# Mutational analysis of an antibody Fv against a Massilia head-tail adaptor protein

The binder covers a surface of strands and adjoining loops on the head-tail adaptor protein from Massilia, where acidic and basic side chains lie among aromatic and aliphatic ones. All structures and outcomes below are computed, not measured in an assay.

Target sequence: MAAPFKCDEKVTVQRRTTVTDPDSGVELDDWIDFLVRYWAHVQDTLPSRSESTKNGMHMATQPARMRMQAAAAVNTEMRVILHSRGDRVAQIISGPAMLDDRVHYEFMIEGFKHG

Starting Fv: VH: EVKLVESGGGLVKPGGSLKLSCAASGFIFSLRQMSWVRQTPEKRLEWVATIIHDGQVIYSLDSVKGRFTFFRDNARNTLYLQMSSLRSEDTAMYFCSRPDARYAFIYWGQGTLVTVSS VL: DVLMTQTPLSLPVGLGDQASISCRSSQSLQNSDFEFFLEWYLQKPGQSPKLLIYKASKRLSGVPDRFSGSGSGTDFTLKISRVEAEDLGVYYCFQDFDVQPTFGGGTKLEIK

Co-folded model of the target and the binder:
Amino acid sequence: MAAPFKCDEKVTVQRRTTVTDPDSGVELDDWIDFLVRYWAHVQDTLPSRSESTKNGMHMATQPARMRMQAAAAVNTEMRVILHSRGDRVAQIISGPAMLDDRVHYEFMIEGFKHG
Amino acid sequence: EVKLVESGGGLVKPGGSLKLSCAASGFIFSLRQMSWVRQTPEKRLEWVATIIHDGQVIYSLDSVKGRFTFFRDNARNTLYLQMSSLRSEDTAMYFCSRPDARYAFIYWGQGTLVTVSS
Amino acid sequence: DVLMTQTPLSLPVGLGDQASISCRSSQSLQNSDFEFFLEWYLQKPGQSPKLLIYKASKRLSGVPDRFSGSGSGTDFTLKISRVEAEDLGVYYCFQDFDVQPTFGGGTKLEIK
């Protein structure tokens, strides 16, 4: 039997959009809110060593598994603000994957340790 | 800039129905979650519901489930609350509010009064 | 449900006095990273509530620095260092830790 999990952290999922200023024609906004202050389960995982050396630079990564109710079309073009973790930003790198309970999606997310 | 205007309140008997509206301007409504909050005559504040940007997910008080229907018309920038089977304890000033990533209720309308009495 | 208990229910003050309002939750509002999902709102007479403090201690932009929030776990305090006439109204604490967010019962700040 699988161990239960709780969606006990609040996150905000953001997606990219382009808003063109009608006066200047310049694109103004880069990230907008998609799911605001939404409950999720977030569990840190061990970093991949191959990911640590990508692009020939050493980068510290913070990989995590994120789960939430399967109610919105969250995808890998989006990013997540982890409100319980100092508003740290993480990229969604894989998912959605439906869990066996047919209620939750699972995602892998990844951020970098820097200030 | 951000403006929220509620309407549709009134006096109604127990068991009756009302439809509340919240007209929004000053932001891209179709990209934002919206909430209903009510204030009782005793001045107690109570969160009622939150509806995501496209209306597909709704969180609400258990005491209003099955009696209140929440929806939005993104083409008309309007949030709706259809109330039915109203009870005296539903008497309140009803506010709409827009949450932000960091704040639960940053923008509020002026409210619309619903009075349920015999 | 998370019960939020505010004290006092009524707080008469003189202008220029310090005021202190307490809020207690029935369960901890702290997550693993010391983030507190507690907010303070002010409702002036005839107006809608307005946010003052978020995450227990952070002032919203434009809120005077005479307002300060503090506390952790289950016990939180809002202080006003010098009460002005524009500060009068009802103060509410609010938790957004649980799936069903809840307000405190309110504290009326009024002239004695």

Numbering runs sequentially along each chain. Binder residues are marked VH or VL, and unmarked residues belong to the target. Each variant carries two mutations and is compared with the parent sequence, the best design up to that point.

## 1. VH Gln33Trp and VL Phe97Asp

VH Gln33, in CDR-H1, lies against Val36 and hydrogen-bonds to its backbone, while VL Phe97, in CDR-L3, only grazes Trp39. When both mutations are introduced, the predicted complex is weaker, and the parent sequence is kept.

No reliable pose emerges. Tryptophan is bulkier than glutamine and lacks its amide, so it may disturb the backbone bond, although the new aspartate could also be responsible.

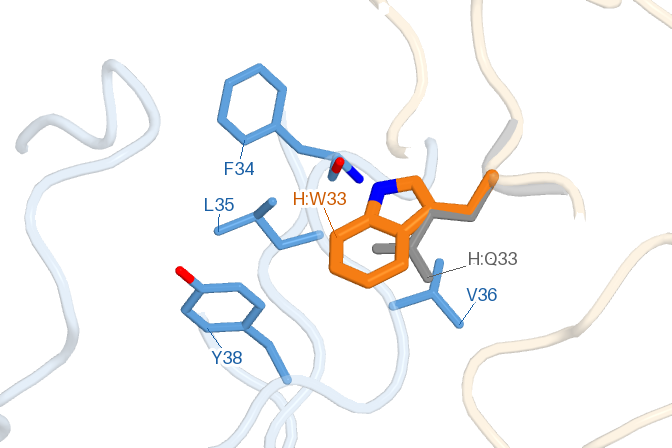
VH Gln33Trp near target Phe34, Leu35, Val36 and Tyr38, overlaid on the parent pose, with the old side chain gray, the new one orange and target residues blue. In every panel, a dashed line is a polar contact in that particular model; only those that persist from model to model count as bonds in the text.

## 2. VH Tyr103Trp and VL Asp96Ser

VH Tyr103, in CDR-H3, brushes Arg37. VL Asp96, in CDR-L3, forms salt bridges with Lys10 and Arg37, and its backbone hydrogen-bonds to Lys10. The variant is predicted to bind much less strongly and is discarded.

Its placement is uncertain. Serine cannot balance two basic side chains, which is a plausible cause, but the larger ring in VH is not tested separately.

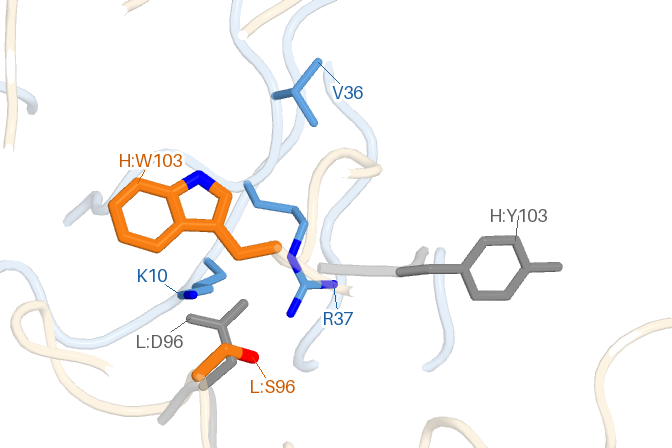
VL Asp96Ser and VH Tyr103Trp with target Lys10, Val36 and Arg37, overlaid on the parent pose.

## 3. VH Leu31Asp and VL Glu35Lys

VH Leu31, in CDR-H1, rests on Ile32, and VL Glu35, in CDR-L1, lightly touches His83, Ser84 and Gly86. The computed verdict is better binding, and this variant becomes the parent sequence.

VH Asp31 keeps the Ile32 contact and adds a salt bridge with Arg15, whereas VL Lys35 makes no lasting contact. The new charge pair may outweigh two losses, the VH Arg32 salt bridge with Asp33 and the VH Ala101 backbone bond to His83. An indirect benefit from the lysine remains possible.

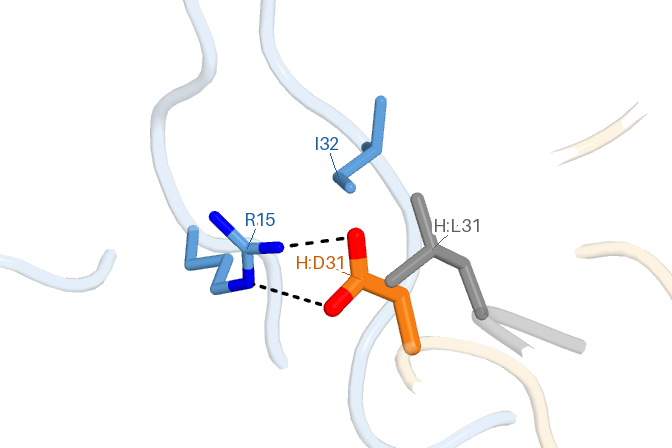
VH Leu31Asp beside target Arg15 and Ile32.

## 4. VL Ser32Glu and VL Phe37Leu

Both positions lie in CDR-L1. VL Ser32 has no stable contact, while VL Phe37 sits against Lys10, Arg37 and His83. Modelling the pair suggests much better binding, and both mutations pass into the parent sequence.

VL Leu37 retains Lys10 and His83 but leaves Arg37, and VL Glu32 forms no persistent contact. New backbone hydrogen bonds run from VH Asp100 to Arg37 and from VL Asp98 to Lys10, although VL Val99 loses Trp39. The smaller leucine may let the loops settle around the two basic residues, but its effect is not isolated.

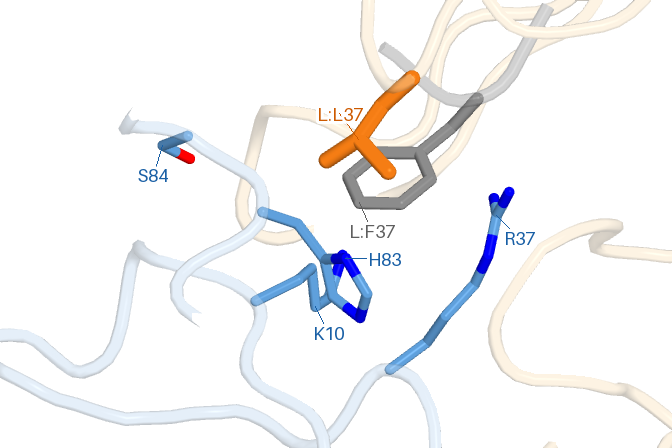
VL Phe37Leu among target Lys10, Arg37, His83 and Ser84.

## 5. VH Gln33Trp and VL Gln30His

VH Gln33 still contacts Val36 and bonds to its backbone, while VL Gln30, in CDR-L1, has no regular partner. With these mutations, the modelled complex is much weaker, so neither is retained.

The Fv cannot be placed with confidence. Because VL Gln30 contributes no steady contact, suspicion falls mainly on the tryptophan.

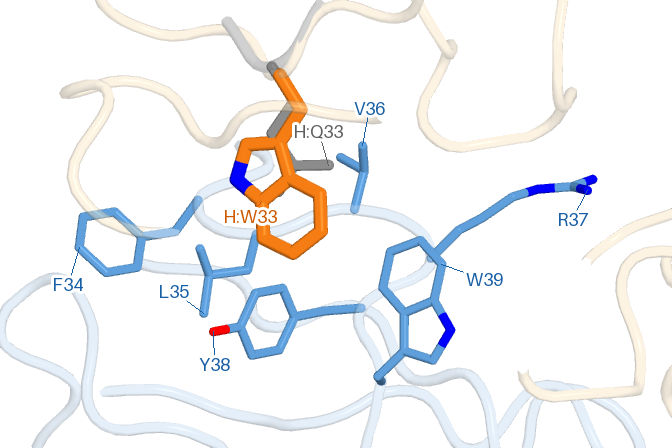
VH Gln33Trp beside target Phe34 through Trp39, overlaid on the parent pose.

## 6. VH Gln33Trp and VH His53Gln

Here the replacement of VH Gln33, the partner of Val36, accompanies that of VH His53, a CDR-H2 residue lying against Phe34. The variant is expected to bind far less strongly, and the parent sequence stands.

There is no dependable pose to inspect. Both mutations alter contacts with the same short target segment, but the recurrence of the tryptophan makes it the likelier cause.

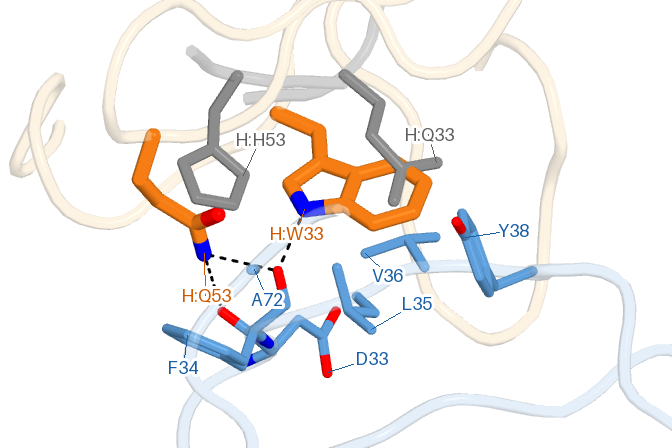
VH Gln33Trp and VH His53Gln with target Asp33, Phe34, Leu35, Val36, Tyr38 and Ala72.

## 7. VH Tyr103Leu and VL Leu37Ile

VH Tyr103 makes marginal contact with Arg37, and VL Leu37 lies against Lys10 and His83. The prediction for this pair is much worse binding, and it is set aside.

No convincing pose results. Isoleucine branches closer to the backbone than leucine and may fit poorly despite its equal size. Alternatively, the tyrosine may support CDR-H3, since both variants replacing it fare badly.

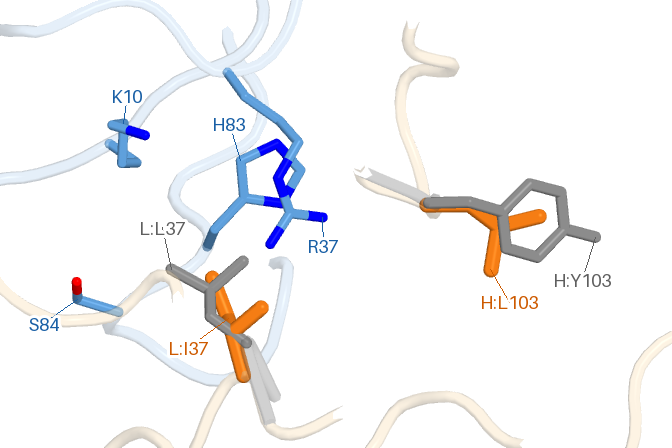
VL Leu37Ile and VH Tyr103Leu with target Lys10, Arg37, His83 and Ser84.

## 8. VH Ala101Asp and VL Phe36Tyr

VH Ala101, in CDR-H3, touches Thr12 and bonds through its backbone to Arg37. VL Phe36, in CDR-L1, rests on Gly86. Computation suggests far poorer binding for the variant, leaving the parent sequence unchanged.

VH Asp101 contacts Thr12 and Ile81 but approaches the like-charged Asp33, and both it and VH Asp100 lose their backbone bonds to Arg37. VL Tyr36 loses hold of Gly86. Gains elsewhere, including VH Val57's neighbouring CDR-H2 residue VH Ile52 meeting Leu35, apparently fail to offset the repulsion and lost contacts.

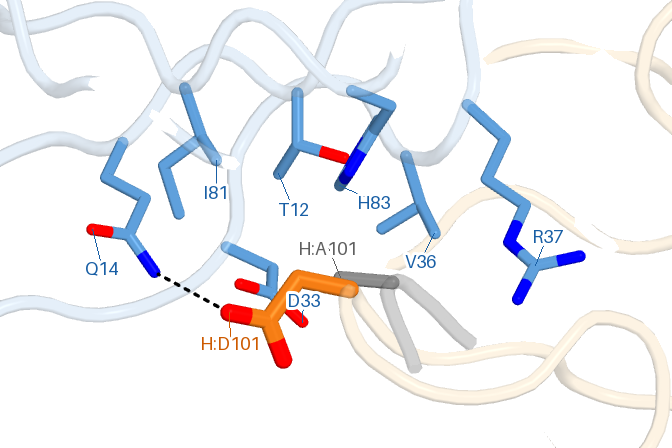
VH Ala101Asp among target Thr12, Gln14, Asp33, Val36, Arg37, Ile81 and His83.

## 9. VH Tyr59Lys and VH Ala101Glu

VH Tyr59, in CDR-H2, packs against Tyr38 and Trp39, while VH Ala101 contacts Thr12 and Arg37. When these mutations are made, the predicted complex is much weaker, and the variant is dropped.

VH Lys59 keeps only Trp39. VH Glu101 touches Thr12, Asp33 and Ile81, and its backbone bonds to Asp33 and His83 instead of Arg37, but its charge lies near Asp87. Both acids tried here thus approach a target aspartate, suggesting that a small neutral residue fits better. Reduced aromatic packing may add to the loss.

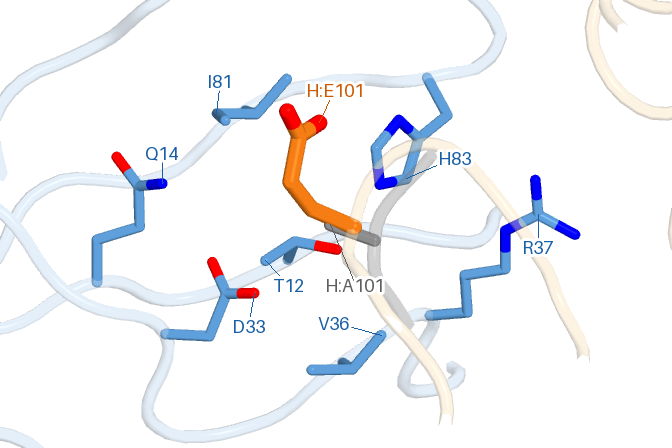
VH Ala101Glu among target Thr12, Gln14, Asp33, Val36, Arg37, Ile81 and His83.

## 10. VH His53Gln and VL Asp98Gly

VH His53 lies against Phe34, and VL Asp98, in CDR-L3, hydrogen-bonds to Lys10 through its backbone. The variant is predicted to bind more strongly and becomes the parent sequence.

VH Gln53 bonds to the Phe34 backbone, and VL Gly98 preserves the Lys10 bond, which needs no side chain. VH Ile52 gains Ala71 and VL Pro101 gains Trp39, while VH Gln33 stops packing on Val36. The new hydrogen bond may help, as may removing an acid near Asp8. The result also points further to the tryptophan as the problem in variant 6.

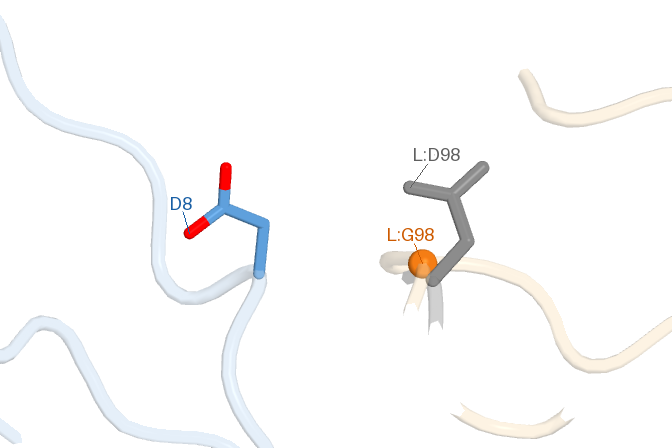
VL Asp98Gly near target Asp8.

## 11. VH Val57Leu and VH Asp100Val

VH Val57, in CDR-H2, skims Gln69. VH Asp100, in CDR-H3, sits near the like-charged Asp33 and makes a backbone bond to Arg37. The computed assessment is much worse binding, so the parent sequence is retained.

The pose is unresolved, and the contacts do not explain the result, since valine should relieve repulsion. The aspartate may help shape its loop, or the leucine may interfere.

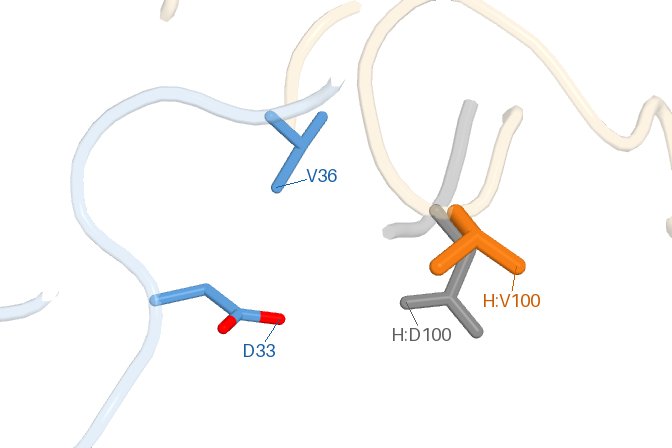
VH Asp100Val with target Asp33 and Val36, overlaid on the parent pose.

## 12. VH Gln33Trp and VL Val99Glu

VH Gln33 bonds to the Val36 backbone. VL Val99, in CDR-L3, touches Asp8 and makes a backbone bond to Trp39. Modelling suggests far poorer binding for this pair, and it is not carried forward.

VH Trp33 bonds to the Phe34 backbone instead and packs against Leu35, Val36 and Tyr38, while VL Glu99 scarcely reaches Trp39. The Fv shifts, separating VH Trp47 and VH Thr50 from Trp39, and VH Ile52 from Ala71. The indole seems to gain local packing at its neighbours' expense, and the glutamate may also be unwelcome near Asp8.

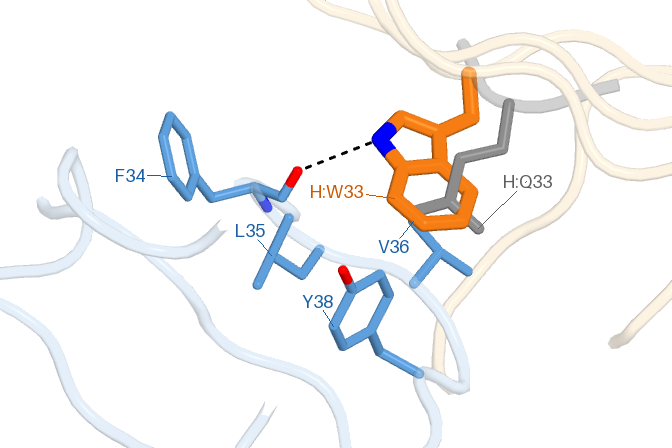
VH Gln33Trp against target Phe34, Leu35, Val36 and Tyr38.

## 13. VH Gln33Trp and VL Asn31Gly

VH Gln33 supplies the bond to Val36, and VL Asn31, in CDR-L1, has only slight contact with Ser84. Once both are replaced, the complex is predicted to be much weaker, and the parent sequence remains.

No trustworthy pose is found. Glycine could loosen CDR-L1, but the result matches those of the earlier VH Trp33 variants.

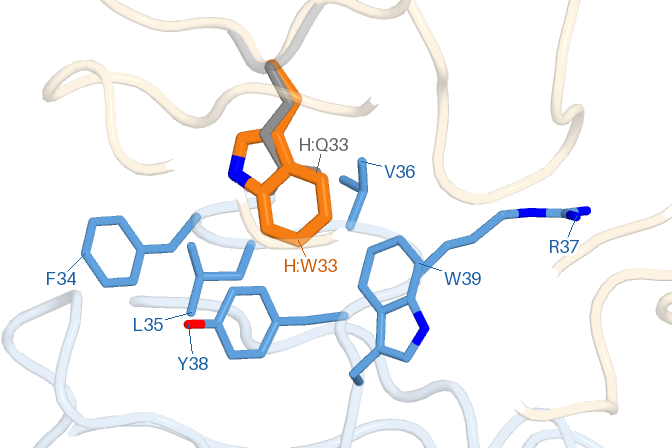
VH Gln33Trp near target Phe34 through Trp39, overlaid on the parent pose.

## 14. VH Gln33Trp and VL Asp33Asn

VH Gln33 bonds to Val36, while VL Asp33, in CDR-L1, shares a backbone-to-backbone hydrogen bond with Ser84. The variant is expected to bind much less strongly and is rejected.

VL Asn33 only brushes Ser84 and Arg85. VH Trp33 repeats its contacts from variant 12, and the Fv again shifts, with the same VH losses at Trp39 and Ala71. Salt bridges from VH Asp31 to Arg15 and VH Arg32 to Asp33 return without rescuing it. The shared losses suggest that the tryptophan drives the displacement.

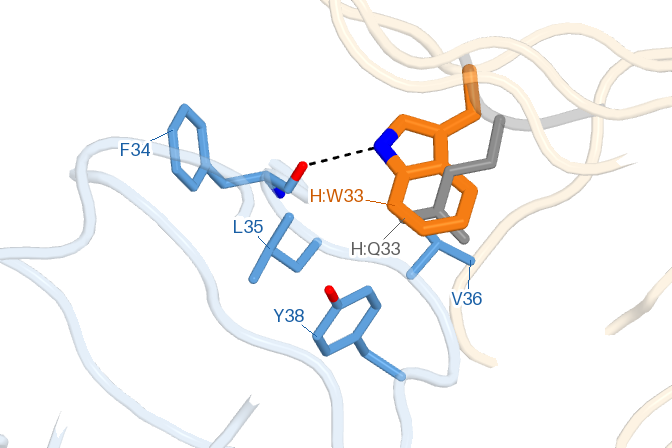
VH Gln33Trp beside target Phe34, Leu35, Val36 and Tyr38.

## 15. VH Ile52Ser and VH Asp100Val

VH Ile52, in CDR-H2, rests on Ala71, and VH Asp100 lies near Asp33 while bonding to Arg37. The predicted verdict is far worse binding, and neither mutation is adopted.

The Fv takes a different pose, with VH Val100 against Asp21, Val26 and Leu28 and VH Ser52 lacking a consistent partner. Lost hydrophobic packing and an altered CDR-H3 may together undermine the original arrangement.

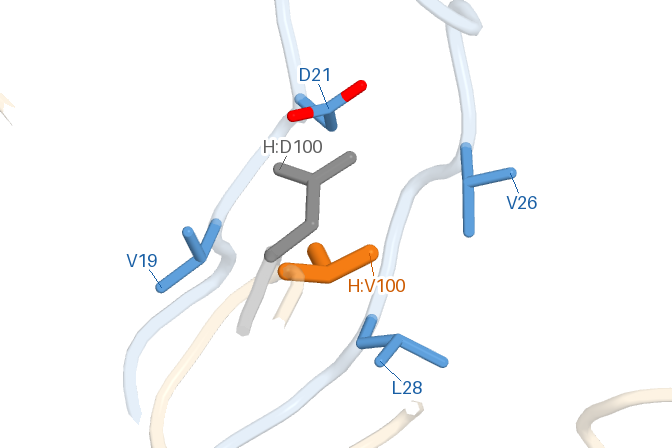
VH Asp100Val with target Val19, Asp21, Val26 and Leu28, with the parent binder overlaid on the new pose.

## The resulting design and what the target favors

Variant 10 is the best design overall, with a confidently modelled interface and much better predicted binding than the starting Fv. It carries VH Leu31Asp and His53Gln, together with VL Ser32Glu, Glu35Lys, Phe37Leu and Asp98Gly.

Final Fv: VH: EVKLVESGGGLVKPGGSLKLSCAASGFIFSDRQMSWVRQTPEKRLEWVATIIQDGQVIYSLDSVKGRFTFFRDNARNTLYLQMSSLRSEDTAMYFCSRPDARYAFIYWGQGTLVTVSS VL: DVLMTQTPLSLPVGLGDQASISCRSSQSLQNEDFKFLLEWYLQKPGQSPKLLIYKASKRLSGVPDRFSGSGSGTDFTLKISRVEAEDLGVYYCFQDFGVQPTFGGGTKLEIK

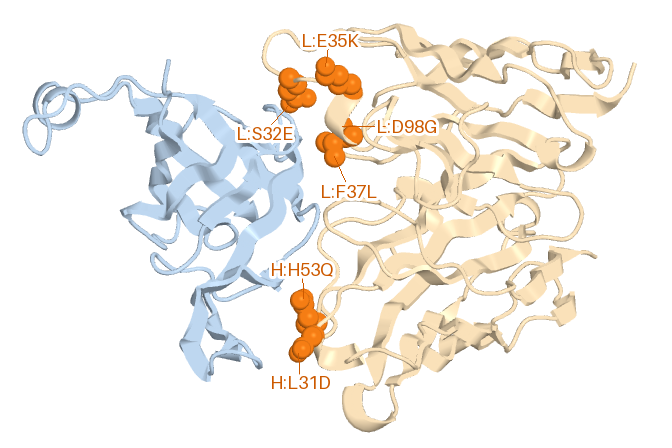
The final complex, with the target pale blue, the binder pale orange and side chains that differ from the start as orange spheres.

The predictions favor acidic partners for the target's basic centre, with VL Asp96 pairing with Lys10 and Arg37, and VL Glu39 with Arg37. VL Lys55 complements Asp87, and leucine at VL 37 fits against Lys10 and His83. The backbones of VH Asp100, Ala101 and Arg102 all bond to Arg37. The VH Asp31 salt bridge to Arg15 is absent from the final model and appears dispensable.

They also favor glutamines at VH 33 and 53 for the backbones of Val36 and Phe34, and largely hydrophobic packing nearby. VH Trp47, Thr50, Ile58 and Tyr59 and VL Val99 and Pro101 contact Trp39, while VH Ile52 meets Ala71.

The clearest substitution to avoid is tryptophan at VH 33, which is disfavored with every partner tried. The predictions also argue against acids at VH 101, valine at VH 100 and replacement of VH Tyr103 or VL Asp96, although each of these judgments rests on paired mutations.